Client: The target is a putative quinol monooxygenase from Rhizobium, possibly just one domain of it, and the binder is a nanobody.

Target sequence: MVRLKIHPGKLDEFKRIAADSIRVAREKDTGTIRYDIFLNDNETEAVVYEEFANPAARLEHLANLDGNVAGMLAIVDMQAVVSF

Starting nanobody: EVQLVESGGGLVQAGGSLRLSCAASGFSISNSISYWYRQAPGKEREWVAAIMLGGSTHYADSVKGRFTISRDNSKNTVYLQMNSLKPEDTAVYYCNVLHFDSQAQFVEYWGQGTQVTVSS

The two are predicted to dock like this:
């Protein structure tokens, strides 16, 4: 689980990148068990629930996302990480 | 002890070049995603460049064609080559690293920053 604080004014860009990232994971990942993104009620923070079959599956996921990871990290602050 | 130490900043005339270094200690940079950010006085922090685990590179539009991020695993260092510098590039530059362990868990590290000042 990863907690993100969305930079002010970046909500629409966040939603676009998040939606594209979920689609990429569904189409390209082979070892991803769960990759879900939830916004809080006032849409200022998000939680990413991620679960992978093994460490190699996580690295595959990051490689498939590629520039989406860079774009996401450009518009959020990461706050917490919990892996399953 | 883990540290990221940026260096290479300074005062340079417009059109000049600088190379920033981000030297890591306490972990191997080879298993990381590395970023450069910058922050000018009174402005929000701005992402500049990224180098991914597999070595692909990504840049903000404002620096494409002028800046190059690279990683030298033998020196445990990430670089930002800045060419054709403009006064608008004046900022404190920060190195940010997501380091991945053998279980693909990660920790985020930040450097203290290095000042770049571009005079007209």
């Amino acid at each position: 689980m990863v907690r993100l604080k969305i930079h002010p004014g970046k909500l629409d860009e966040f939603k676009r990148i998040a939606a594209d990232s979920i689609r990429v994971a569904r189409e390209k990942d082979t070892g991803t068990i769960r990759y879900d993104i939830f916004l809080n009620d006032n849409e200022t923070e998000a939680v990413v629930y991620e679960e992978f079959a093994n460490p190699a599956a996580r690295l595959e996921h990051l490689a498939n996302l590629d520039g989406n990871v860079a774009g996401m990290l450009a518009i959020v602050d990461m706050q917490a990480v919990v892996s399953f | 002890e883990v540290q990221l130490v940026e260096s290479g900043g300074g005062l340079v005339q417009a059109g000049g070049s600088l190379r920033l270094s981000c030297a890591a200690s306490g972990f191997s940079i080879s298993n990381s995603i590395s970023y450069w950010y910058r922050q000018a006085p009174g402005k929000e922090r701005e992402w500049v460049a990224a180098i991914m685990l597999g070595g692909s590179t990504h840049y903000a539009d404002s620096v494409k064609g002028r800046f190059t991020i690279s990683r030298d695993n033998s020196k445990n260092t990430v670089y930002l080559q800045m060419n054709s510098l403009k006064p608008e590039d004046t900022a404190v530059y920060y190195c940010n690293v997501l380091h991945f362990d053998s279980q693909a868990q990660f920790v985020e590290y930040w450097g203290q920053g290095t000042q770049v000042t571009v005079s007209s």

Where does it sit on the target?

Consultant: Mainly along a helical stretch from target P55 to A74, and on nearby residues including M78 and V81. Much of that surface is nonpolar, with charges at R58 and D66. Numbering is sequential along each chain and follows no antibody scheme. All structures and outcomes here are computed predictions, plausible but not verified by measurement.

Client: What does A104P, in the binder's CDR3, do to affinity?

Consultant: Predicted affinity falls sharply, so A104 stays. The alanine rests against target P55, R58 and L59, and its backbone hydrogen-bonds to R58. With proline, the binder has no reliable placement. Proline lacks a backbone NH and restricts the loop's shape, either of which could disrupt that fit.

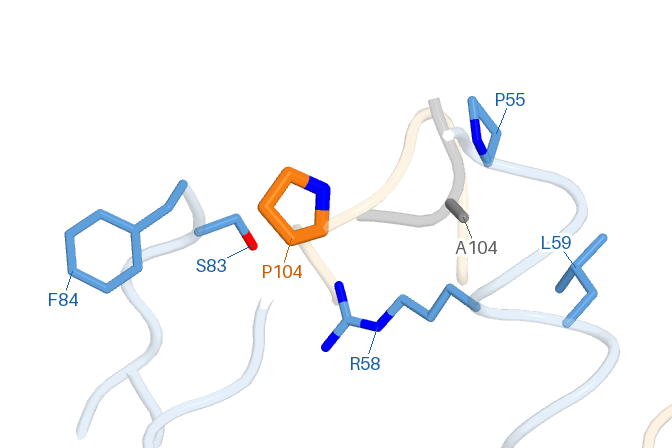
A104P laid onto the earlier pose near target P55, R58 and L59, with the old side chain gray, the new one orange and target residues blue. Throughout, dashed lines are the polar contacts of just the one model drawn; only those that persist from model to model count as bonds in the text.

Client: I'm thinking about F106S, in the same loop. Worth it?

Consultant: Probably not; binding is predicted to drop a long way. Binder F106 lies against target R58, M78 and V81, and the serine variant has no dependable pose. A small polar side chain presumably leaves that largely greasy patch uncovered. F106 stays.

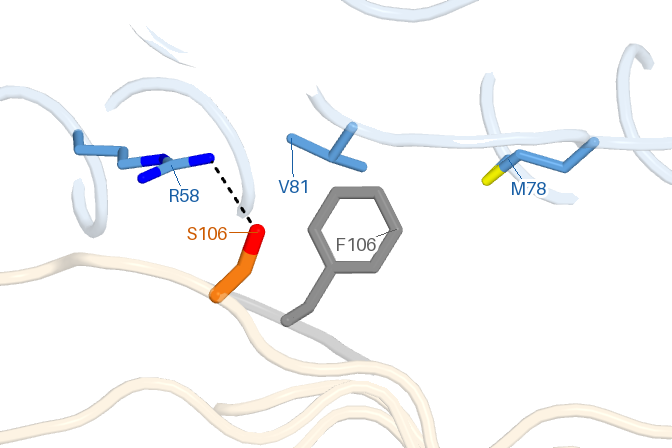
F106S beside target R58, M78 and V81.

Client: Is Y35F, in CDR1, a favourable change?

Consultant: Yes, it is predicted to be favourable, and it enters the working design. Binder Y35 touches target L73, while phenylalanine reaches both L73 and A70. Removing the hydroxyl may let the ring settle better against these nonpolar residues.

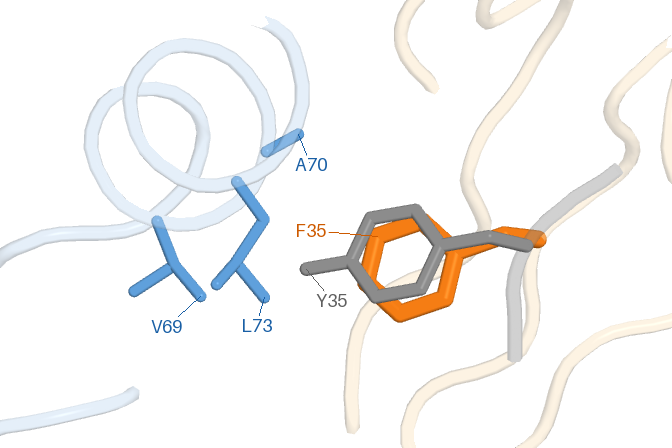
Y35F beside target V69, A70 and L73.

Client: Do F35Y, S56N and F100G together bind more strongly than the working design?

Consultant: No, predicted binding weakens greatly, and none is kept. Beforehand, binder F35 touches target A70 and L73, S56 in CDR2 hydrogen-bonds to target D66, and F100 in CDR3 leans on target L62. Afterwards the complex cannot be placed with confidence. The step restores the less favoured tyrosine, alters a hydrogen-bonding side chain and removes a ring, so the blame cannot be assigned to one change.

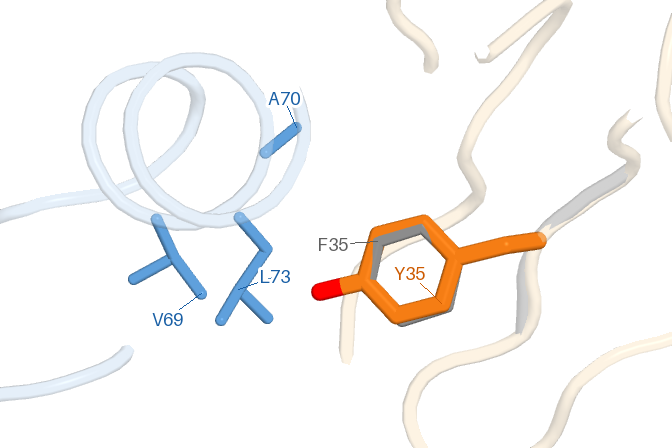
F35Y laid onto the earlier pose near target V69, A70 and L73.

Client: Would G54R, in CDR2, help or hurt?

Consultant: It is predicted to help, and it is carried forward. The glycine has no steady contact, whereas arginine lies against target A63. Binder W47, in the framework, also gains contact with target A70. The benefit may come from the long side chain covering more of the helix; no salt bridge is predicted for it.

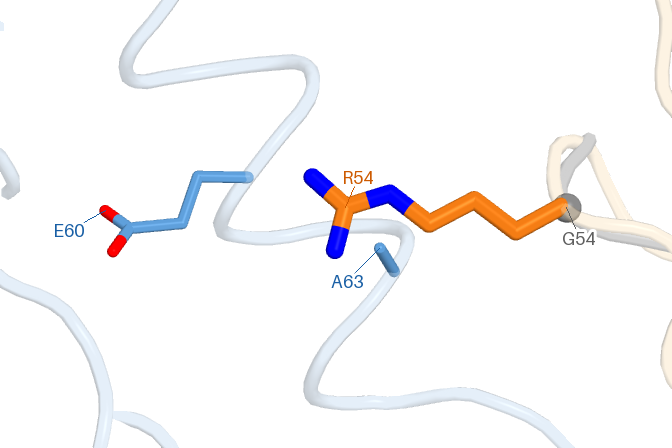
G54R beside target E60 and A63.

Client: How does affinity respond to F100V?

Consultant: Predicted affinity falls steeply, so F100 remains. In the working design its ring spans target L59 and L62, and with valine no trustworthy pose emerges. Valine is also nonpolar, but may be too short to replace the ring in these surroundings.

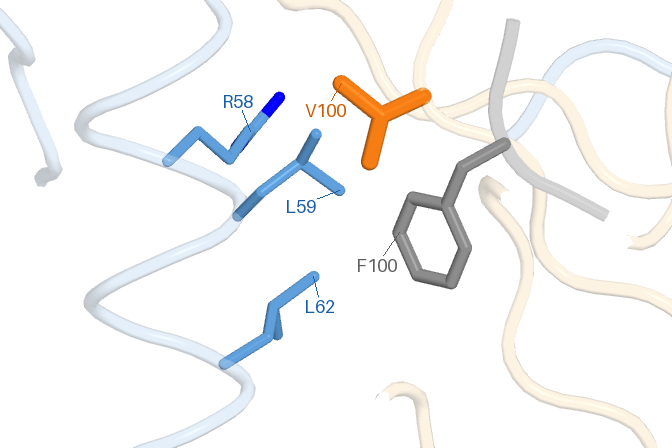
F100V beside target R58, L59 and L62.

Client: Is H58Y, in CDR2, worth making?

Consultant: Probably not here; a large loss of binding is predicted, and H58 stays. The binder's histidine touches target G67 and hydrogen-bonds to its backbone and to D66. Tyrosine keeps those interactions and adds packing against D66 and A70, but binder F35 and W47 both lose contact with A70. The larger ring may compete with its neighbours, though the contacts alone hardly explain so large a drop.

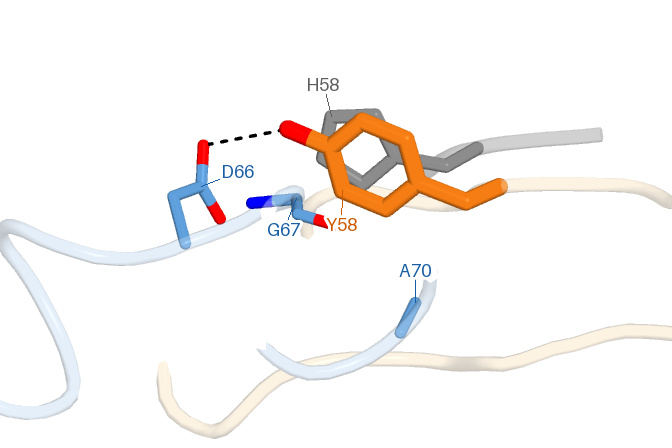
H58Y beside target D66, G67 and A70.

Client: Would F100L count as favourable?

Consultant: No, it is predicted to be strongly unfavourable and is dropped. The ring's contacts with target L59 and L62 give way to an uncertain pose. Leucine is longer than valine and similarly greasy, which suggests that nonpolar character alone is insufficient in this version of the loop.

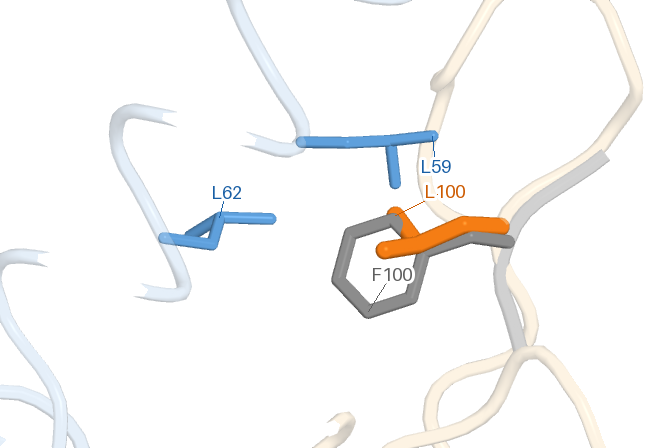
F100L beside target L59 and L62.

Client: Does L98I, in CDR3, strengthen binding?

Consultant: No, modelled binding is much weaker, so L98 stays. Both side chains only graze target L73 and M78, so the contacts don't explain the loss. Isoleucine branches closer to the backbone, which might disturb the base of the loop.

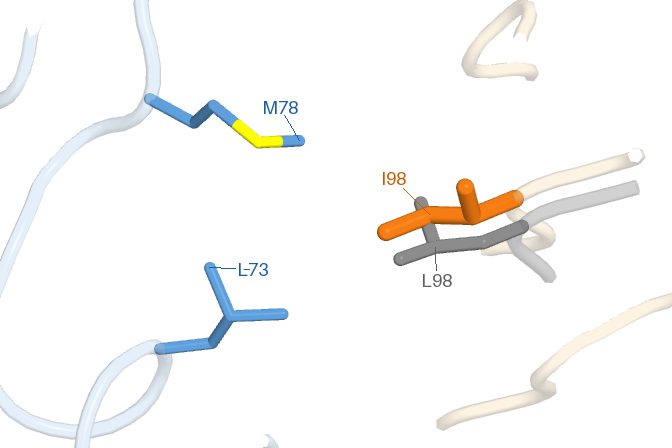
L98I beside target L73 and M78.

Client: And would L98D help or hurt?

Consultant: It is expected to hurt badly, and is also discarded. The leucine's light contact with target L73 and M78 is replaced by no clear binding arrangement. A charge is probably costly beside those nonpolar residues, although the isoleucine result suggests that shape matters too.

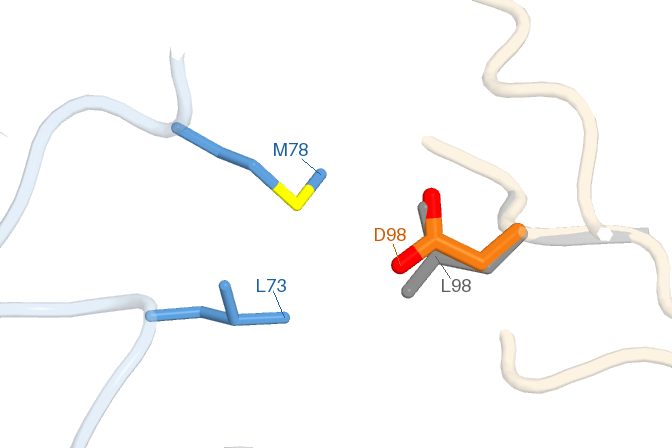
L98D laid onto the earlier pose near target L73 and M78.

Client: What happens to affinity with F106L?

Consultant: Predicted affinity drops sharply, and F106 is retained. Its ring covers target R58, M78 and V81, while the leucine variant finds no convincing pose. With the rest of the binder as it stands, this position seems to need more than a generic hydrophobic side chain.

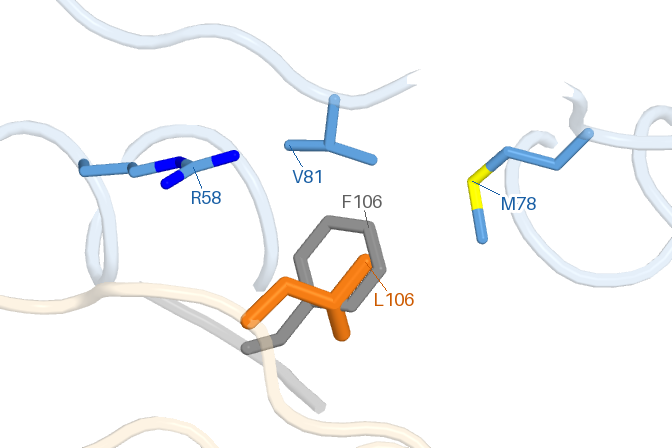
F106L beside target R58, M78 and V81.

Client: I'm considering F35N. Worth it?

Consultant: Probably, yes. A gain in binding is predicted, and N35 joins the working design. Phenylalanine touches target A70 and L73, while asparagine only brushes L73, and binder H58 now reaches A70. Position 35 loses contact, so its own packing doesn't explain the gain. One reading that fits tyrosine, phenylalanine and asparagine is that less bulk here lets the neighbours sit better.

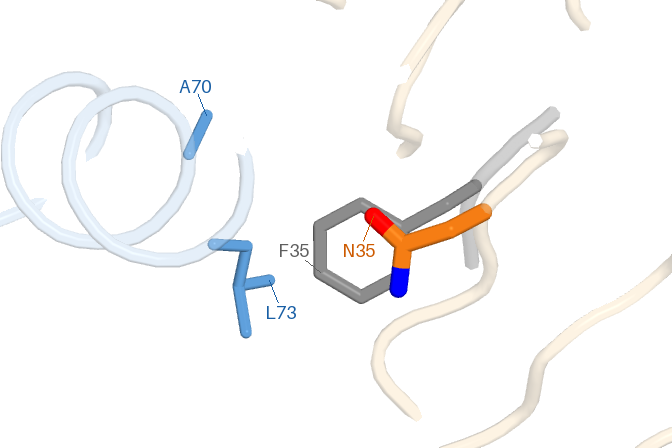
F35N beside target A70 and L73.

Client: Is F100D favourable for binding?

Consultant: No, the prediction is heavily unfavourable, so F100 stays. Aspartate lies against target R58 and forms a salt bridge with it, but gives up the ring's contacts with L59 and L62. Binder H58 loses its hydrogen bond to target D66, and binder A104 loses its packing against target P55 and R58. Binder M52 gains contact with target D66, and binder F106 with target L62, but these and the salt bridge apparently fail to make up the loss.

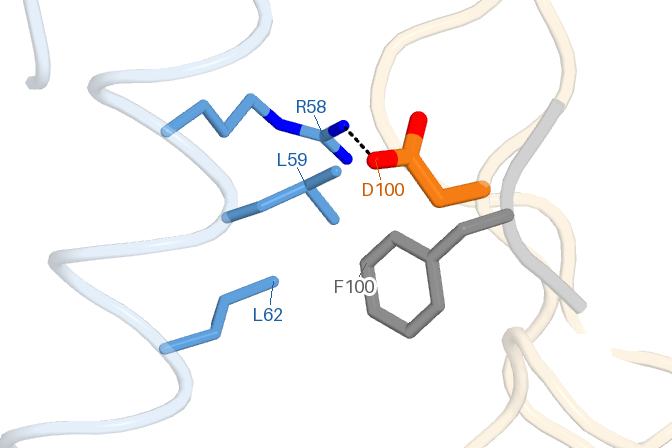
F100D beside target R58, L59 and L62.

Client: Do H58Y, F100V and F106M together give stronger binding than the working design?

Consultant: Yes, stronger binding is predicted, and all three are carried forward. Binder Y58 keeps the histidine's hydrogen bond to target D66 and its contacts with G67 and A70, adding packing against D66 and a hydrogen bond to the G67 backbone. Binder position 100 shifts from target L59 and L62 to P55, R58 and L59. Position 106 shifts from target R58, M78 and V81 to L62 and M78.

Elsewhere, binder I33 gains target L62, and binder L53 gains L59 and A63. Binder Y37 loses its hydrogen bond to the target L73 backbone, and A104 no longer packs against R58 and L59.

H58Y and F100V are each predicted to be very harmful alone, in an earlier design that still has F35. Replacing both CDR3 rings may let the interface repack as a whole, and N35 may leave room for tyrosine, but no single change can take the credit.

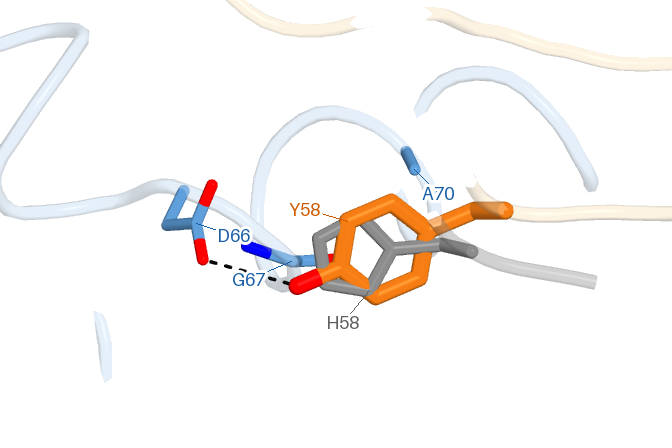
H58Y beside target D66, G67 and A70.

Client: Would Y58F help or hurt?

Consultant: Neither, really, in the predictions, so Y58 stays. Phenylalanine keeps the contacts with target G67 and A70, but loses the packing against D66 and the hydrogen bonds to D66 and the G67 backbone. Those bonds seem to add little overall, perhaps because the same groups can bond to water instead.

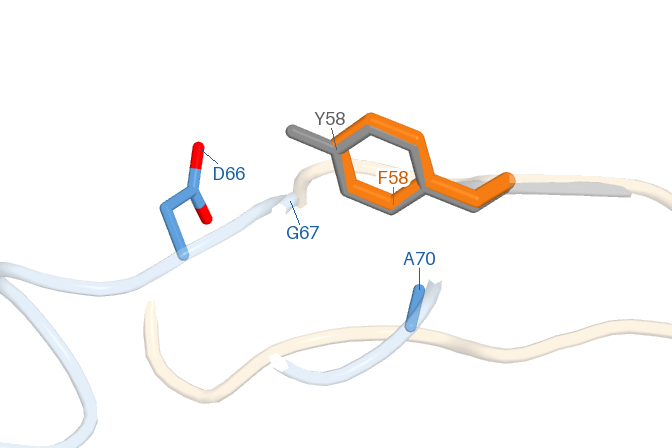
Y58F beside target D66, G67 and A70.

Client: What is the effect of V107Q, in CDR3?

Consultant: Predicted affinity holds steady, and V107 is kept. Neither side chain makes a lasting contact with the target, which probably explains why a polar replacement is tolerated.

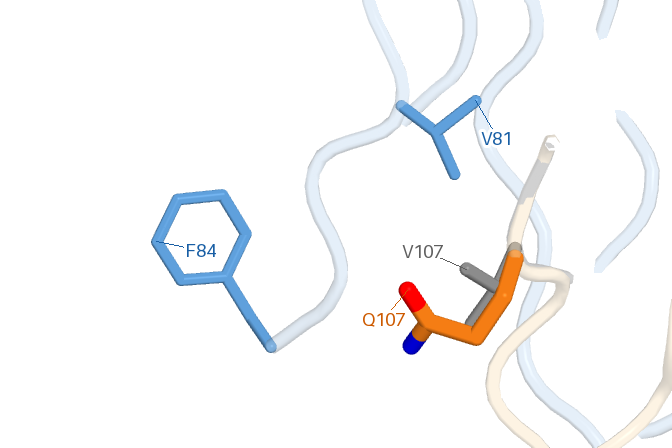
V107Q near target V81 and F84.

Client: Is S56R worth it?

Consultant: Not for binding; little difference is expected, and S56 remains. The serine's hydrogen bond to target D66 becomes a salt bridge, while binder M52 trades contact with target V69 for A70. The charge attraction may be offset by the cost of stripping water from arginine and holding it still.

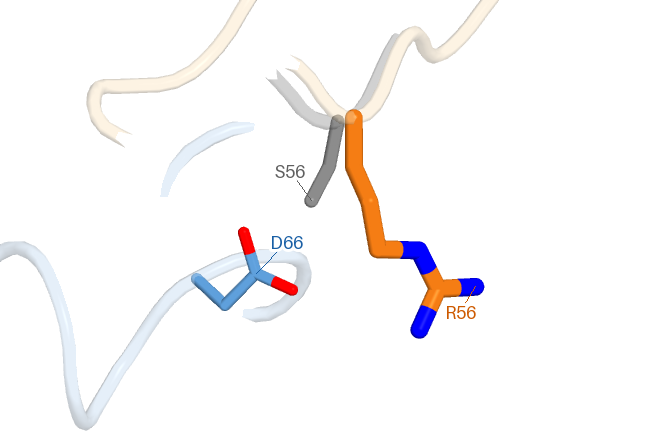
S56R beside target D66.

Client: Is M106L a favourable change?

Consultant: It is predicted to be neutral, so M106 stays. Methionine rests on target L62 and M78, whereas leucine only skims R58, L62 and V81, and binder M52 loses target V69. Leucine's large predicted penalty against the earlier F106 design does not recur, which suggests the repacked interface depends less on this side chain.

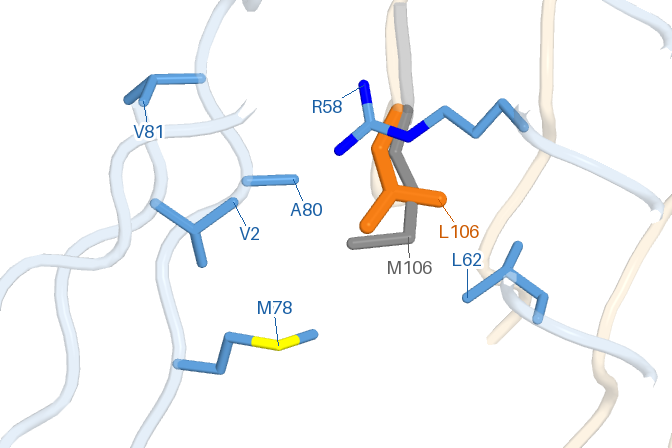
M106L among target R58, L62, M78 and V81.

Client: Does S102A, in CDR3, improve on the working design?

Consultant: No; predicted binding is about the same, and S102 is retained. Serine and alanine both make only glancing contact with target P55, so the hydroxyl appears to contribute little.

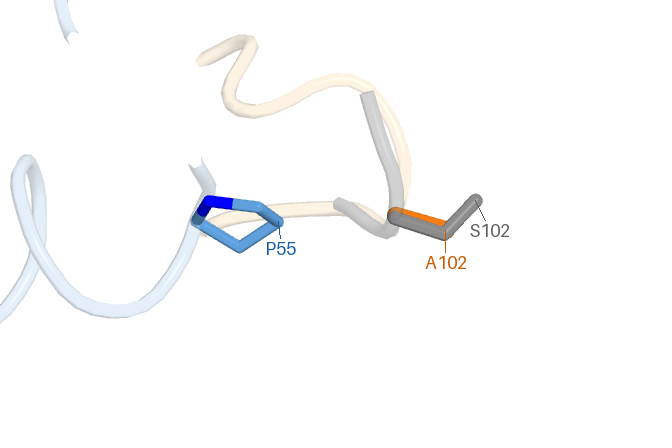
S102A beside target P55.

Client: Which design is best overall?

Consultant: The one carrying Y35N, G54R, H58Y, F100V and F106M relative to the start. It is predicted to bind far better than the starting nanobody, and its interface is modelled with confidence.

Final sequence: EVQLVESGGGLVQAGGSLRLSCAASGFSISNSISNWYRQAPGKEREWVAAIMLRGSTYYADSVKGRFTISRDNSKNTVYLQMNSLKPEDTAVYYCNVLHVDSQAQMVEYWGQGTQVTVSS

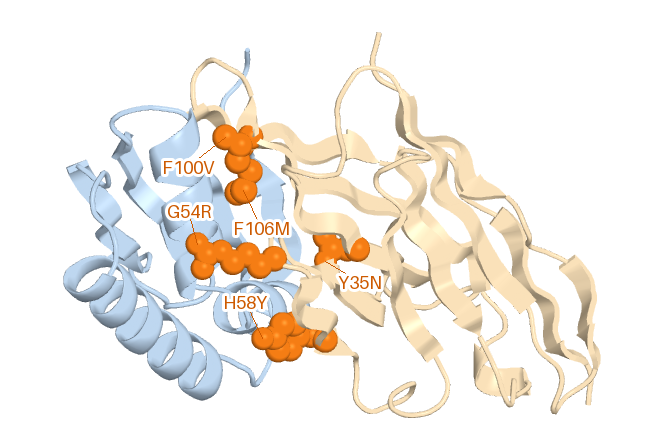
The whole final complex, with the target pale blue, the binder pale orange and the side chains that differ from the start as orange spheres.

Client: So what does this target want from a binder?

Consultant: The predictions favour broad, mostly nonpolar coverage of its helical face. Binder N31, I33, L53 and V100 share the area around target L59 and L62, with L53 and R54 reaching A63. Binder M52 covers target D66 and V69, and W47 covers A70, L73 and A74. Leucine at binder 98 and methionine at 106 meet target M78, while A104 lies by target N54 and P55 and hydrogen-bonds through its backbone to R58.

They favour asparagine over a ring at binder 35, and arginine over glycine at 54. In the final setting, 58 accepts tyrosine or phenylalanine, 56 serine or arginine opposite target D66, and 106 methionine or leucine. Positions 102 and 107 tolerate the replacements tried.

The predictions argue against proline at 104, isoleucine or aspartate at 98, aspartate at 100 and serine at 106, and neither new salt bridge brings a predicted gain. They also disfavour replacing just one of the rings at 100 and 106: the smaller nonpolar side chains are favoured as a pair, in a design that also has N35 and Y58.